# Antibody variants against an Exiguobacterium helix-turn-helix regulator

An arginine at the start of a helix sat at the center of this site, met by both CDR-L1 and CDR-L3 of an antibody Fv. It belonged to the target, a helix-turn-helix transcriptional regulator from Exiguobacterium, on a surface rich in basic residues. Nothing was tested at the bench, so all structures and binding effects here are computed predictions.

Target sequence: MNDAFLALIEFRRKKSKLTRREVAQRLEVDTSTYYRKESGKTEFTATEIFRVISLLGMEKDVEQQIFLNKGCVKATEEC

Starting Fv: VH: QVQLQQSGPRLVRPSQTLSLTCAISGDSVSISTSWWSWIRQSPSRGLEWLGRTGYRVYWADDYAVSVKSRITVNPDTSRNQFTLQLNSVTPEDTALYYCARTNRATRASDDYFDYWGQGTLVTVSS VL: QSALTQPASVSGSPGQSITISCTGTSSDIGDSDSVSWYQQHPDKAPKVLLYEVSKRASGVSSRFSGSKSGNTASLTISGLQAEDQADYHCSSLDDFNLIVFGGGTKLTVL

A model of the two together, with the target as the first chain:
Amino acid sequence: MNDAFLALIEFRRKKSKLTRREVAQRLEVDTSTYYRKESGKTEFTATEIFRVISLLGMEKDVEQQIFLNKGCVKATEEC
Amino acid sequence: QVQLQQSGPRLVRPSQTLSLTCAISGDSVSISTSWWSWIRQSPSRGLEWLGRTGYRVYWADDYAVSVKSRITVNPDTSRNQFTLQLNSVTPEDTALYYCARTNRATRASDDYFDYWGQGTLVTVSS
Amino acid sequence: QSALTQPASVSGSPGQSITISCTGTSSDIGDSDSVSWYQQHPDKAPKVLLYEVSKRASGVSSRFSGSKSGNTASLTISGLQAEDQADYHCSSLDDFNLIVFGGGTKLTVL
């Protein structure tokens, strides 16, 4: 997970006035697990990334990069 | 070496704004690996983190809930410093004020203060 | 009061080991590994000893060790020396990733 994305997750979560526990509940993960993921100690799954983007309204933040690069969601898959 | 030099008034009257400055040498206030915090200490409350500013993708600010309505922490890149503004002070804001840098060693926890200013005792009194 | 609870004072004799506790909740200690410990001598700024619960900062003696169980973090100082007489503060992140401190512990070496 790159540093810019993790920083943006934390920034958007704080702007939304959400605790780690509240986001963890929405992602259906333990709060301690969410802490490790947001801190970069453990990776988010692809499903969790999409849920975080939706929960925190980050679609605009990532949309430009996806459309400019490949026009698909999975960078390792053929487009 | 990183050094933090504090300046500002030592006496502030109730209802006025407390303003302190922390000048940075040996580092940059805009460096993406650090947070720049204000912390105060009093006999009755111990150490109390007030707020911070830091640059990552954006300039981000975080403030303690207890002072959130009254505090601003501003970076000043041209002078390589950051400031504390605490509005509407009362005698309960009397404390020893420190500025400090958070070491953001990689993506792991970045929660320790590795460099501190010398401290400024601010008295809020009529 | 302080978000994290520490004993007000602890004492020990040279050569002994002592432990200082720091108790919070699941949201500030139990669920995260962001506990730090600071040593503060009179008229000086705090100096970091441990971070991430048990990692020693550069130049810190191995006599200082840290651990966590449930919602309580602990600082252990072995082989007490006169220079260890100081105030000790714990800190952690709360559920918003904001910094919180304990009330501090005065260690007296007898």

Antibody residues carry H: or L: for the heavy or light chain, while target residues, such as that arginine, R20, have no prefix. Numbering is sequential along each chain and follows no antibody scheme.

## Trial 1: L:D95N

In the starting design, L:D95 of CDR-L3 lay against T19 and held R20 through a salt bridge and a hydrogen bond between backbones. With asparagine there, the variant scored far below the start. It could not be placed reliably on the target. Since the replacement preserved size, the lost negative charge was the likely cause.

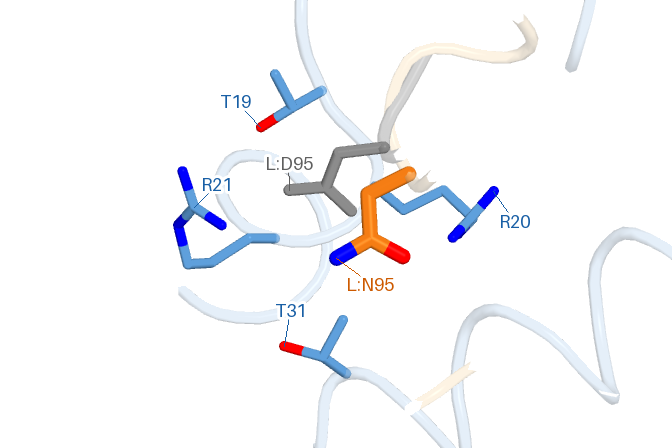
L:D95N laid onto the earlier design's pose, with the old side chain gray, the new one orange, and target T19, R20, R21 and T31 blue. The close-ups each come from a single predicted structure, whose polar contacts are dashed; a bond that most other predictions lack is treated as absent in the text.

## Trial 2: H:R56K/H:Y58V/L:S27Q

In CDR-H2, H:R56 touched A7 and H:Y58 covered L8 and F11, while the backbone of L:S27 in CDR-L1 hydrogen-bonded to R20. The combination ranked higher than the start and became the current lead. H:K56 still met A7, H:V58 kept only F11, and L:Q27 merely grazed R20 and R21. These thinner contacts did not explain the gain, and no single replacement could be credited.

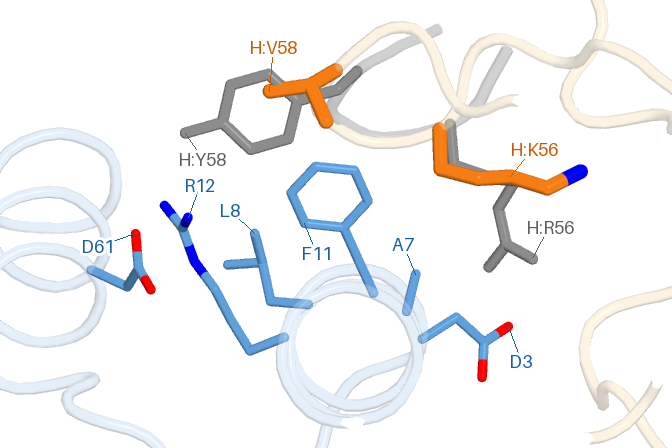
H:Y58V and H:R56K with target residues including A7, L8 and F11.

## Trial 3: L:S32I/L:D33M

These CDR-L1 neighbors both faced Y35: L:S32 rested on it, and L:D33 brushed it and K41. Predicted affinity fell sharply relative to the current lead. No dependable complex emerged, so the contacts offered no explanation, and either replacement could have been responsible.

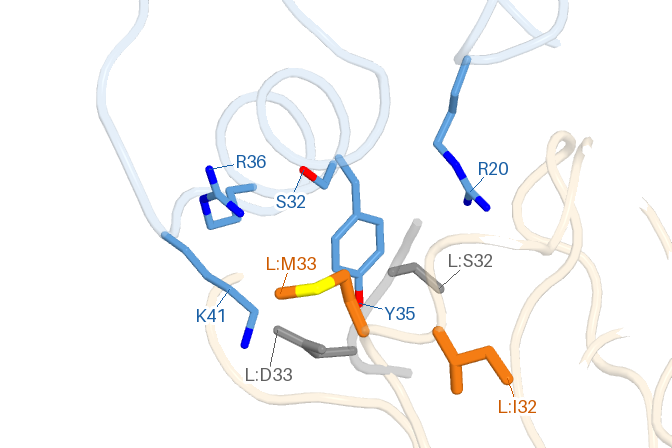
L:S32I and L:D33M near target R20, S32, Y35, R36 and K41.

## Trial 4: L:S32Y

Tyrosine replaced the small L:S32, whose partner had been Y35. This variant scored above the current lead and took its place. L:Y32 reached R20 and T31 as well as Y35, suggesting that its broad ring filled space that serine had left open. Nearby, L:S26 now bonded to R21 through its backbone. L:D95 gave up its salt bridge with R20 but gained a backbone hydrogen bond to it and a contact with R21.

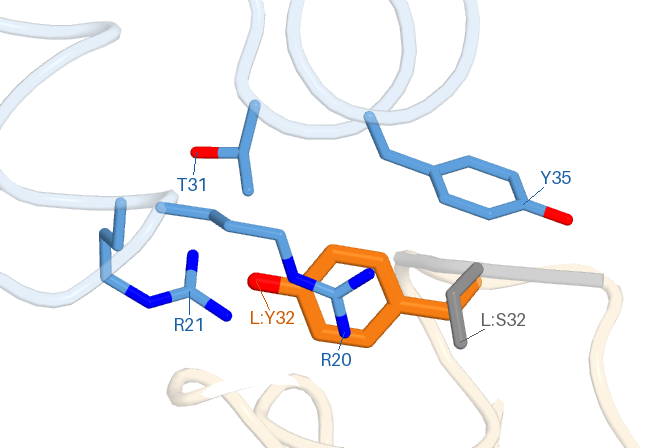
L:S32Y among target R20, R21, T31 and Y35.

## Trial 5: L:D31L

L:D31 in CDR-L1 formed a salt bridge with R21 and leaned on T31. Leucine there was expected to hurt badly, and the lead stayed as it was. The variant had no well-defined binding mode. Leucine has roughly the shape of aspartate but cannot pair with arginine, so the charge probably mattered.

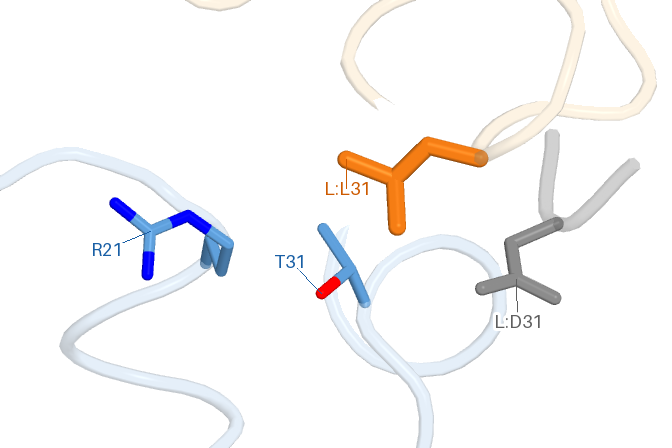
L:D31L beside target R21 and T31.

## Trial 6: H:A108N/L:N97E

The backbone of H:A108 in CDR-H3 hydrogen-bonded to K41, and L:N97 in CDR-L3 touched and hydrogen-bonded to both E10 and R20. The pair ranked lower than the current lead.

L:E97 made salt bridges with R13, K14 and R20 but also sat near the negative E10. H:N108 only skimmed S39 and K41, and some packing around CDR-H2 was lost. Repulsion from E10 or the missing K41 bond may have outweighed the new ion pairs.

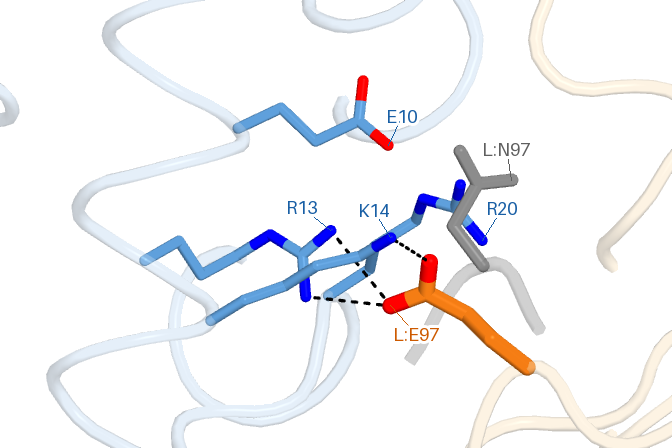
L:N97E with target E10, R13, K14 and R20.

## Trial 7: L:D33N

L:D33, whose backbone hydrogen-bonded to Y35, was exchanged for its neutral amide. The result scored far below the current lead, with no trustworthy placement on the target. Asparagine could have made the same backbone bond, so that contact did not account for the drop. The carboxylate may have shaped the loop or complemented the basic surface.

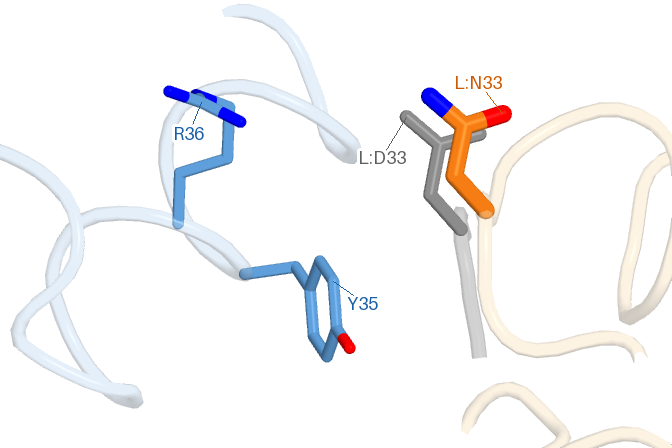
L:D33N next to target Y35 and R36.

## Trial 8: L:Y32L

Leucine took the place of the ring that lay against R20, T31 and Y35. Predicted affinity fell steeply. L:L32 still touched R20 and Y35 but missed T31. Although neighbors picked up other contacts, backbone hydrogen bonds from L:S26, L:D33 and L:D95 disappeared. Hydrophobicity alone seemed insufficient without the reach and flat face of tyrosine.

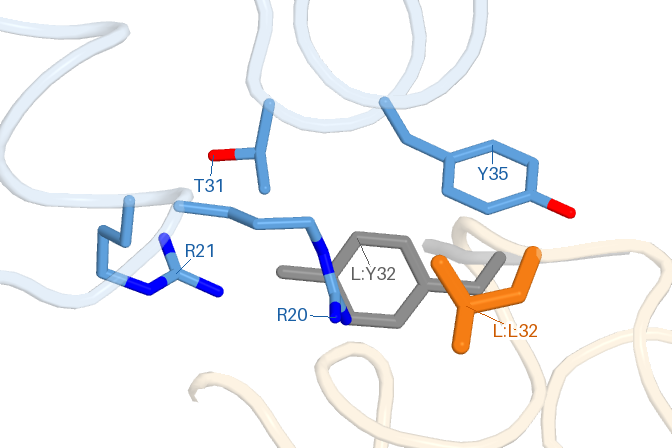
L:Y32L with target R20, R21, T31 and Y35.

## Trial 9: L:D33M

Methionine was tried on its own at L:D33, which met Y35 through a main-chain hydrogen bond. The variant ranked far lower than the current lead and gave no convincing complex. Like asparagine, methionine removed the charge, which pointed toward a role for the acid itself.

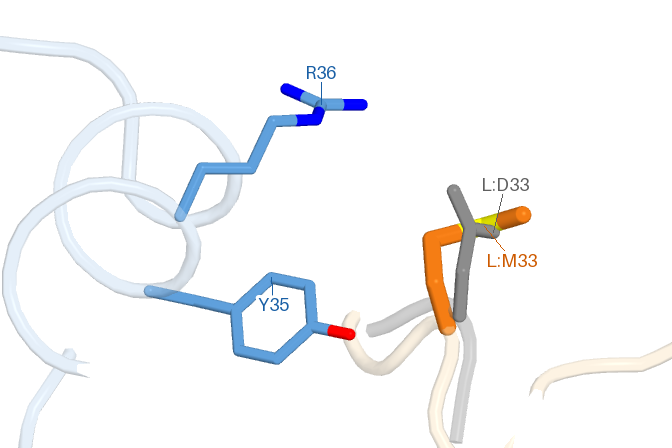
L:D33M laid onto the earlier design's pose, near target Y35 and R36.

## Trial 10: L:Q27W

L:Q27 made only glancing contact with R21. Replacing it with tryptophan was expected to hurt, and the change was not kept. L:W27 did settle against R21, as aromatic rings often do with arginine, so the contacts left the decline unexplained.

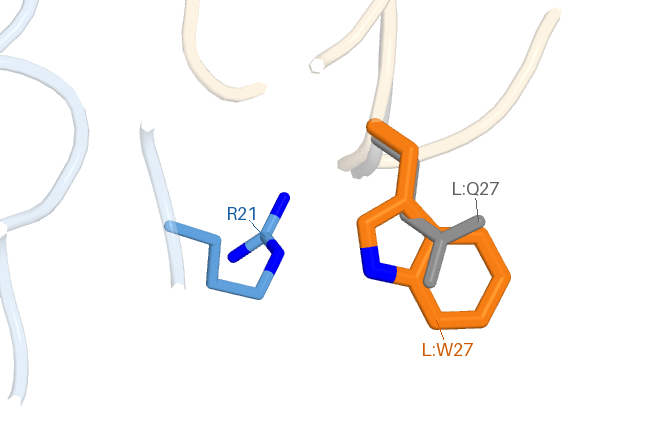
L:Q27W beside target R21.

## Trial 11: H:R104S/H:A108K/L:Y32H

H:R104 in CDR-H3 had no consistent partner on the target, H:A108 bonded to K41 through its backbone, and L:Y32 spanned R20, T31 and Y35. Together the replacements scored far below the current lead, and the pose became uncertain. A lysine near K41 and a smaller ring at L:32 were both plausible liabilities, but neither was isolated.

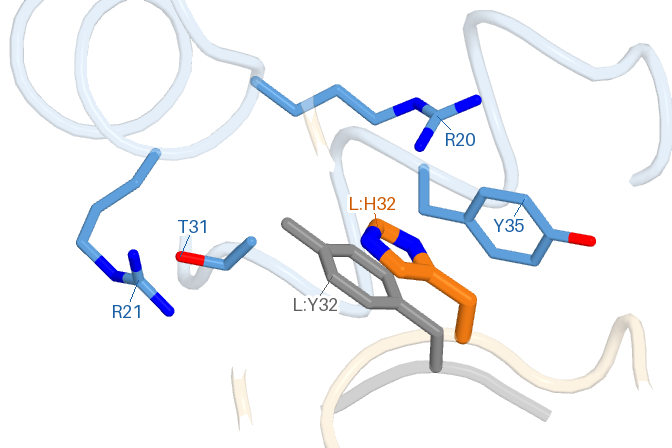
L:Y32H among target R20, R21, T31 and Y35.

## Trial 12: H:V58M/L:Y32Q

H:V58 rested on F11, and L:Y32 on R20, T31 and Y35. With both replaced, predicted affinity fell a long way. H:M58 kept F11, while L:Q32 hydrogen-bonded to R20 and touched Y35 but not T31. The backbone bonds of L:S26 and L:D33 vanished, as they had with L:Y32L. That resemblance made the missing ring the likelier cause, without clearing the methionine.

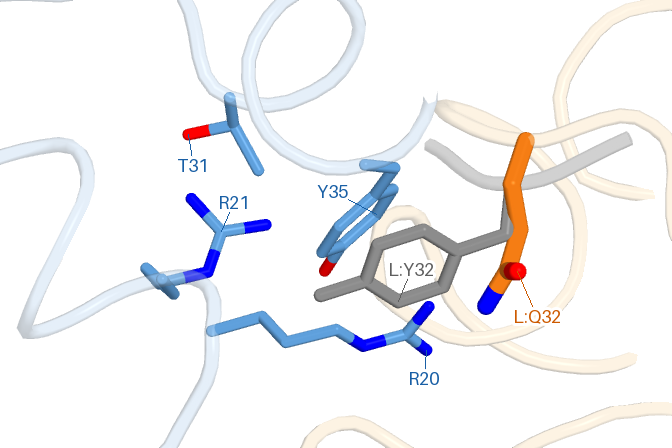
L:Y32Q with target R20, R21, T31 and Y35.

## Trial 13: H:D110M/L:Q27E/L:F96D

H:D110 in CDR-H3 hydrogen-bonded to Y35 and paired with K41, L:Q27 grazed R21, and L:F96 in CDR-L3 lay across the loop of K17, L18 and T19. This set ranked far lower than the current lead, and no reliable pose was found. Removing a salt bridge and an aromatic contact together probably cost too much, though the share of each replacement remained unknown.

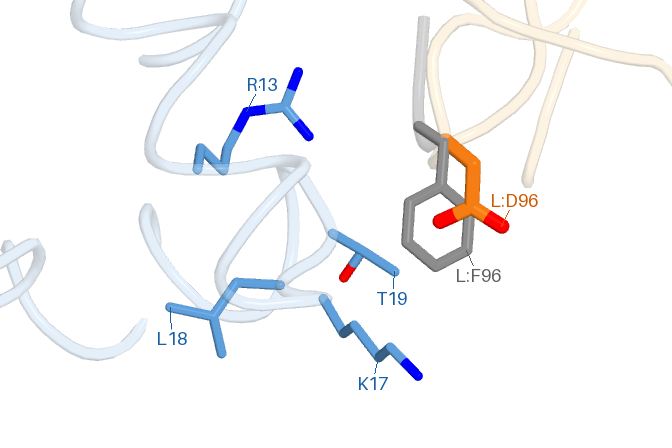
L:F96D near target R13, K17, L18 and T19.

## Trial 14: H:S109D/L:D31R

H:S109 in CDR-H3 scarcely reached K41, whereas L:D31 paired with R21 and touched T31. The double replacement was expected to hurt severely. The Fv had no clear position on the target. An arginine facing R21 would turn attraction into repulsion, a reading consistent with L:D31L, although H:S109D may have contributed.

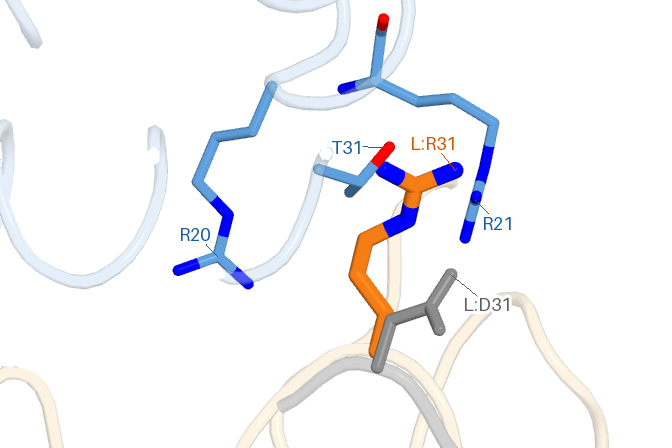
L:D31R laid onto the earlier design's pose, with target R20, R21 and T31.

## Trial 15: H:A60D/L:Q27S

H:A60 in CDR-H2 touched F11, and L:Q27, here returned to its starting serine, lay at the fringe of R21. Predicted affinity rose, making this variant the current lead.

H:D60 kept the F11 contact and added a salt bridge with K14, while L:S27 stayed peripheral. Elsewhere, H:D110 packed against Y35, L:F96 reached K14, and L:N97 traded E10 for a hydrogen bond to R13. The new ion pair was an appealing explanation, but the two replacements were never tested separately.

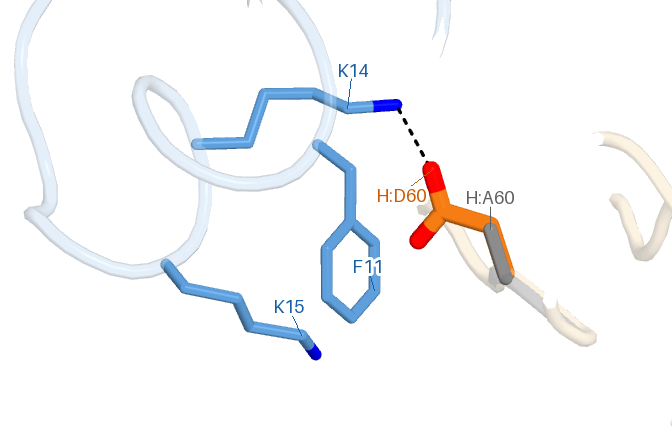
H:A60D with target F11, K14 and K15.

## Trial 16: H:W35G/H:A108G/L:N97L

H:W35 in CDR-H1 brushed E10 and K14, H:A108 held K41, and L:N97 hydrogen-bonded to R13 and R20. The variant scored below the current lead. H:G35 had no lasting contact, H:G108 only skimmed E10, and L:L97 lay against K14 without the amide's hydrogen bonds. A salt bridge between H:R52 and E10 also went, so the cost may have come from several lost polar contacts.

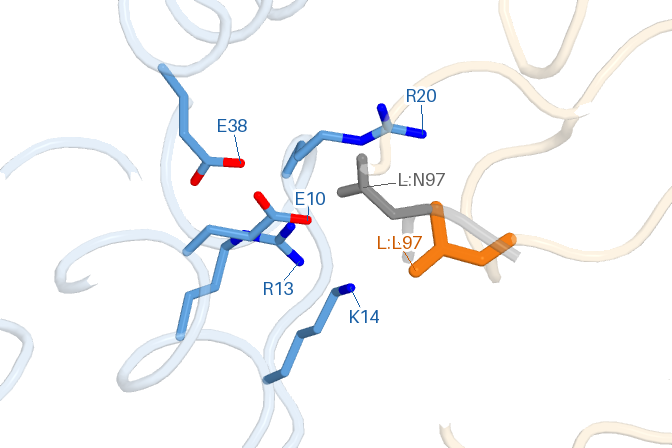
L:N97L among target E10, R13, K14, R20 and E38.

## Trial 17: L:D33M

This replacement was repeated in the lead carrying H:D60, where the backbone of L:D33 still bonded to Y35. It ranked far lower. This time a pose was obtained, with L:M33 hardly reaching Y35. L:D95 lost a backbone bond to R20 and its packing against R21, and H:R52 lost its bridge to E10. The aspartate thus appeared to support contacts beyond its own.

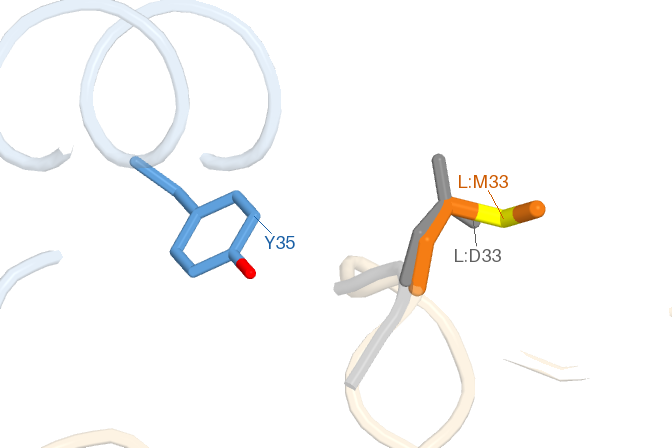
L:D33M beside target Y35.

## Trial 18: L:N97Y

Tyrosine replaced L:N97, which hydrogen-bonded to R13 and R20 and lay against the latter. Predicted affinity fell far below that of the current lead. L:Y97 pressed against E10 and R20 without those hydrogen bonds, and H:R52, H:D62 and H:D110 each lost a contact. The ring was probably too bulky for this charged spot.

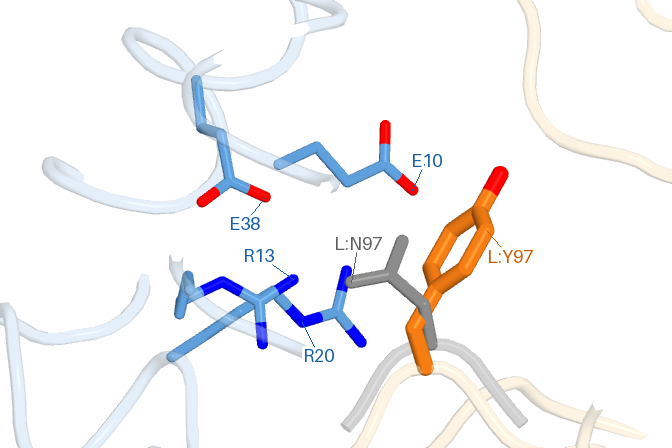
L:N97Y with target E10, R13, R20 and E38.

## The resulting design

The best design was the lead from trial 15, which differed from the start by H:R56K/H:Y58V/H:A60D/L:S32Y. It ranked far higher than the starting Fv, and its interface was predicted with confidence.

Final Fv: VH: QVQLQQSGPRLVRPSQTLSLTCAISGDSVSISTSWWSWIRQSPSRGLEWLGRTGYKVVWDDDYAVSVKSRITVNPDTSRNQFTLQLNSVTPEDTALYYCARTNRATRASDDYFDYWGQGTLVTVSS VL: QSALTQPASVSGSPGQSITISCTGTSSDIGDYDSVSWYQQHPDKAPKVLLYEVSKRASGVSSRFSGSKSGNTASLTISGLQAEDQADYHCSSLDDFNLIVFGGGTKLTVL

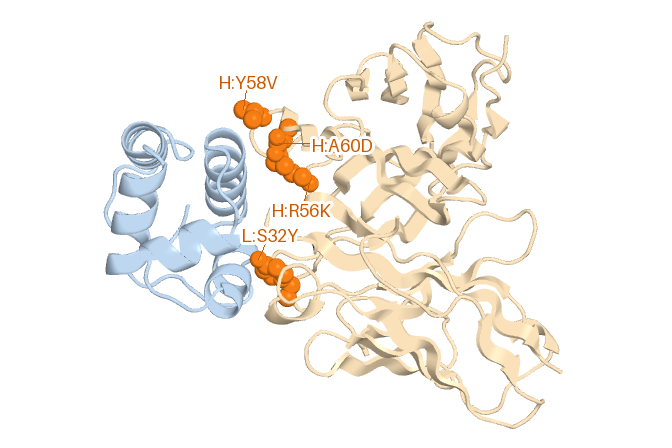
The whole final complex, with the target pale blue, the binder pale orange, and side chains that differ from the start as orange spheres.

## What the predictions favored

In CDR-L1, the predictions favored tyrosine at L:32, lying across R20, T31 and Y35. It was the only gain traced to a single replacement. Leucine was a poor substitute, and combinations containing isoleucine, histidine or glutamine there also fared badly.

Around that ring they favored aspartates: L:D31 and L:D95 paired with R21, and L:D33 sat beside Y35. In CDR-L3, a small neutral amide at L:97 suited the mixed charges of E10, R13 and R20, while the aromatic L:F96 covered K14 and the K17 to T19 loop.

On the heavy chain, the preferred design put valines at H:57 and H:58 against the nonpolar patch of A4, L8 and F11. It also matched charges, with H:R52 at E10, H:D60 and the framework residue H:D62 at K14, and H:D110 at K41. Support for these positions and for L:F96 was less direct, coming from modelled contacts or grouped replacements.

The predictions argued against neutralizing or reversing the aspartates at L:31, L:33 and L:95, giving up the tyrosine at L:32, and putting bulky residues at L:27 or L:97. Added acid looked most promising opposite a basic residue, and even then the design had to accommodate the target's own E10.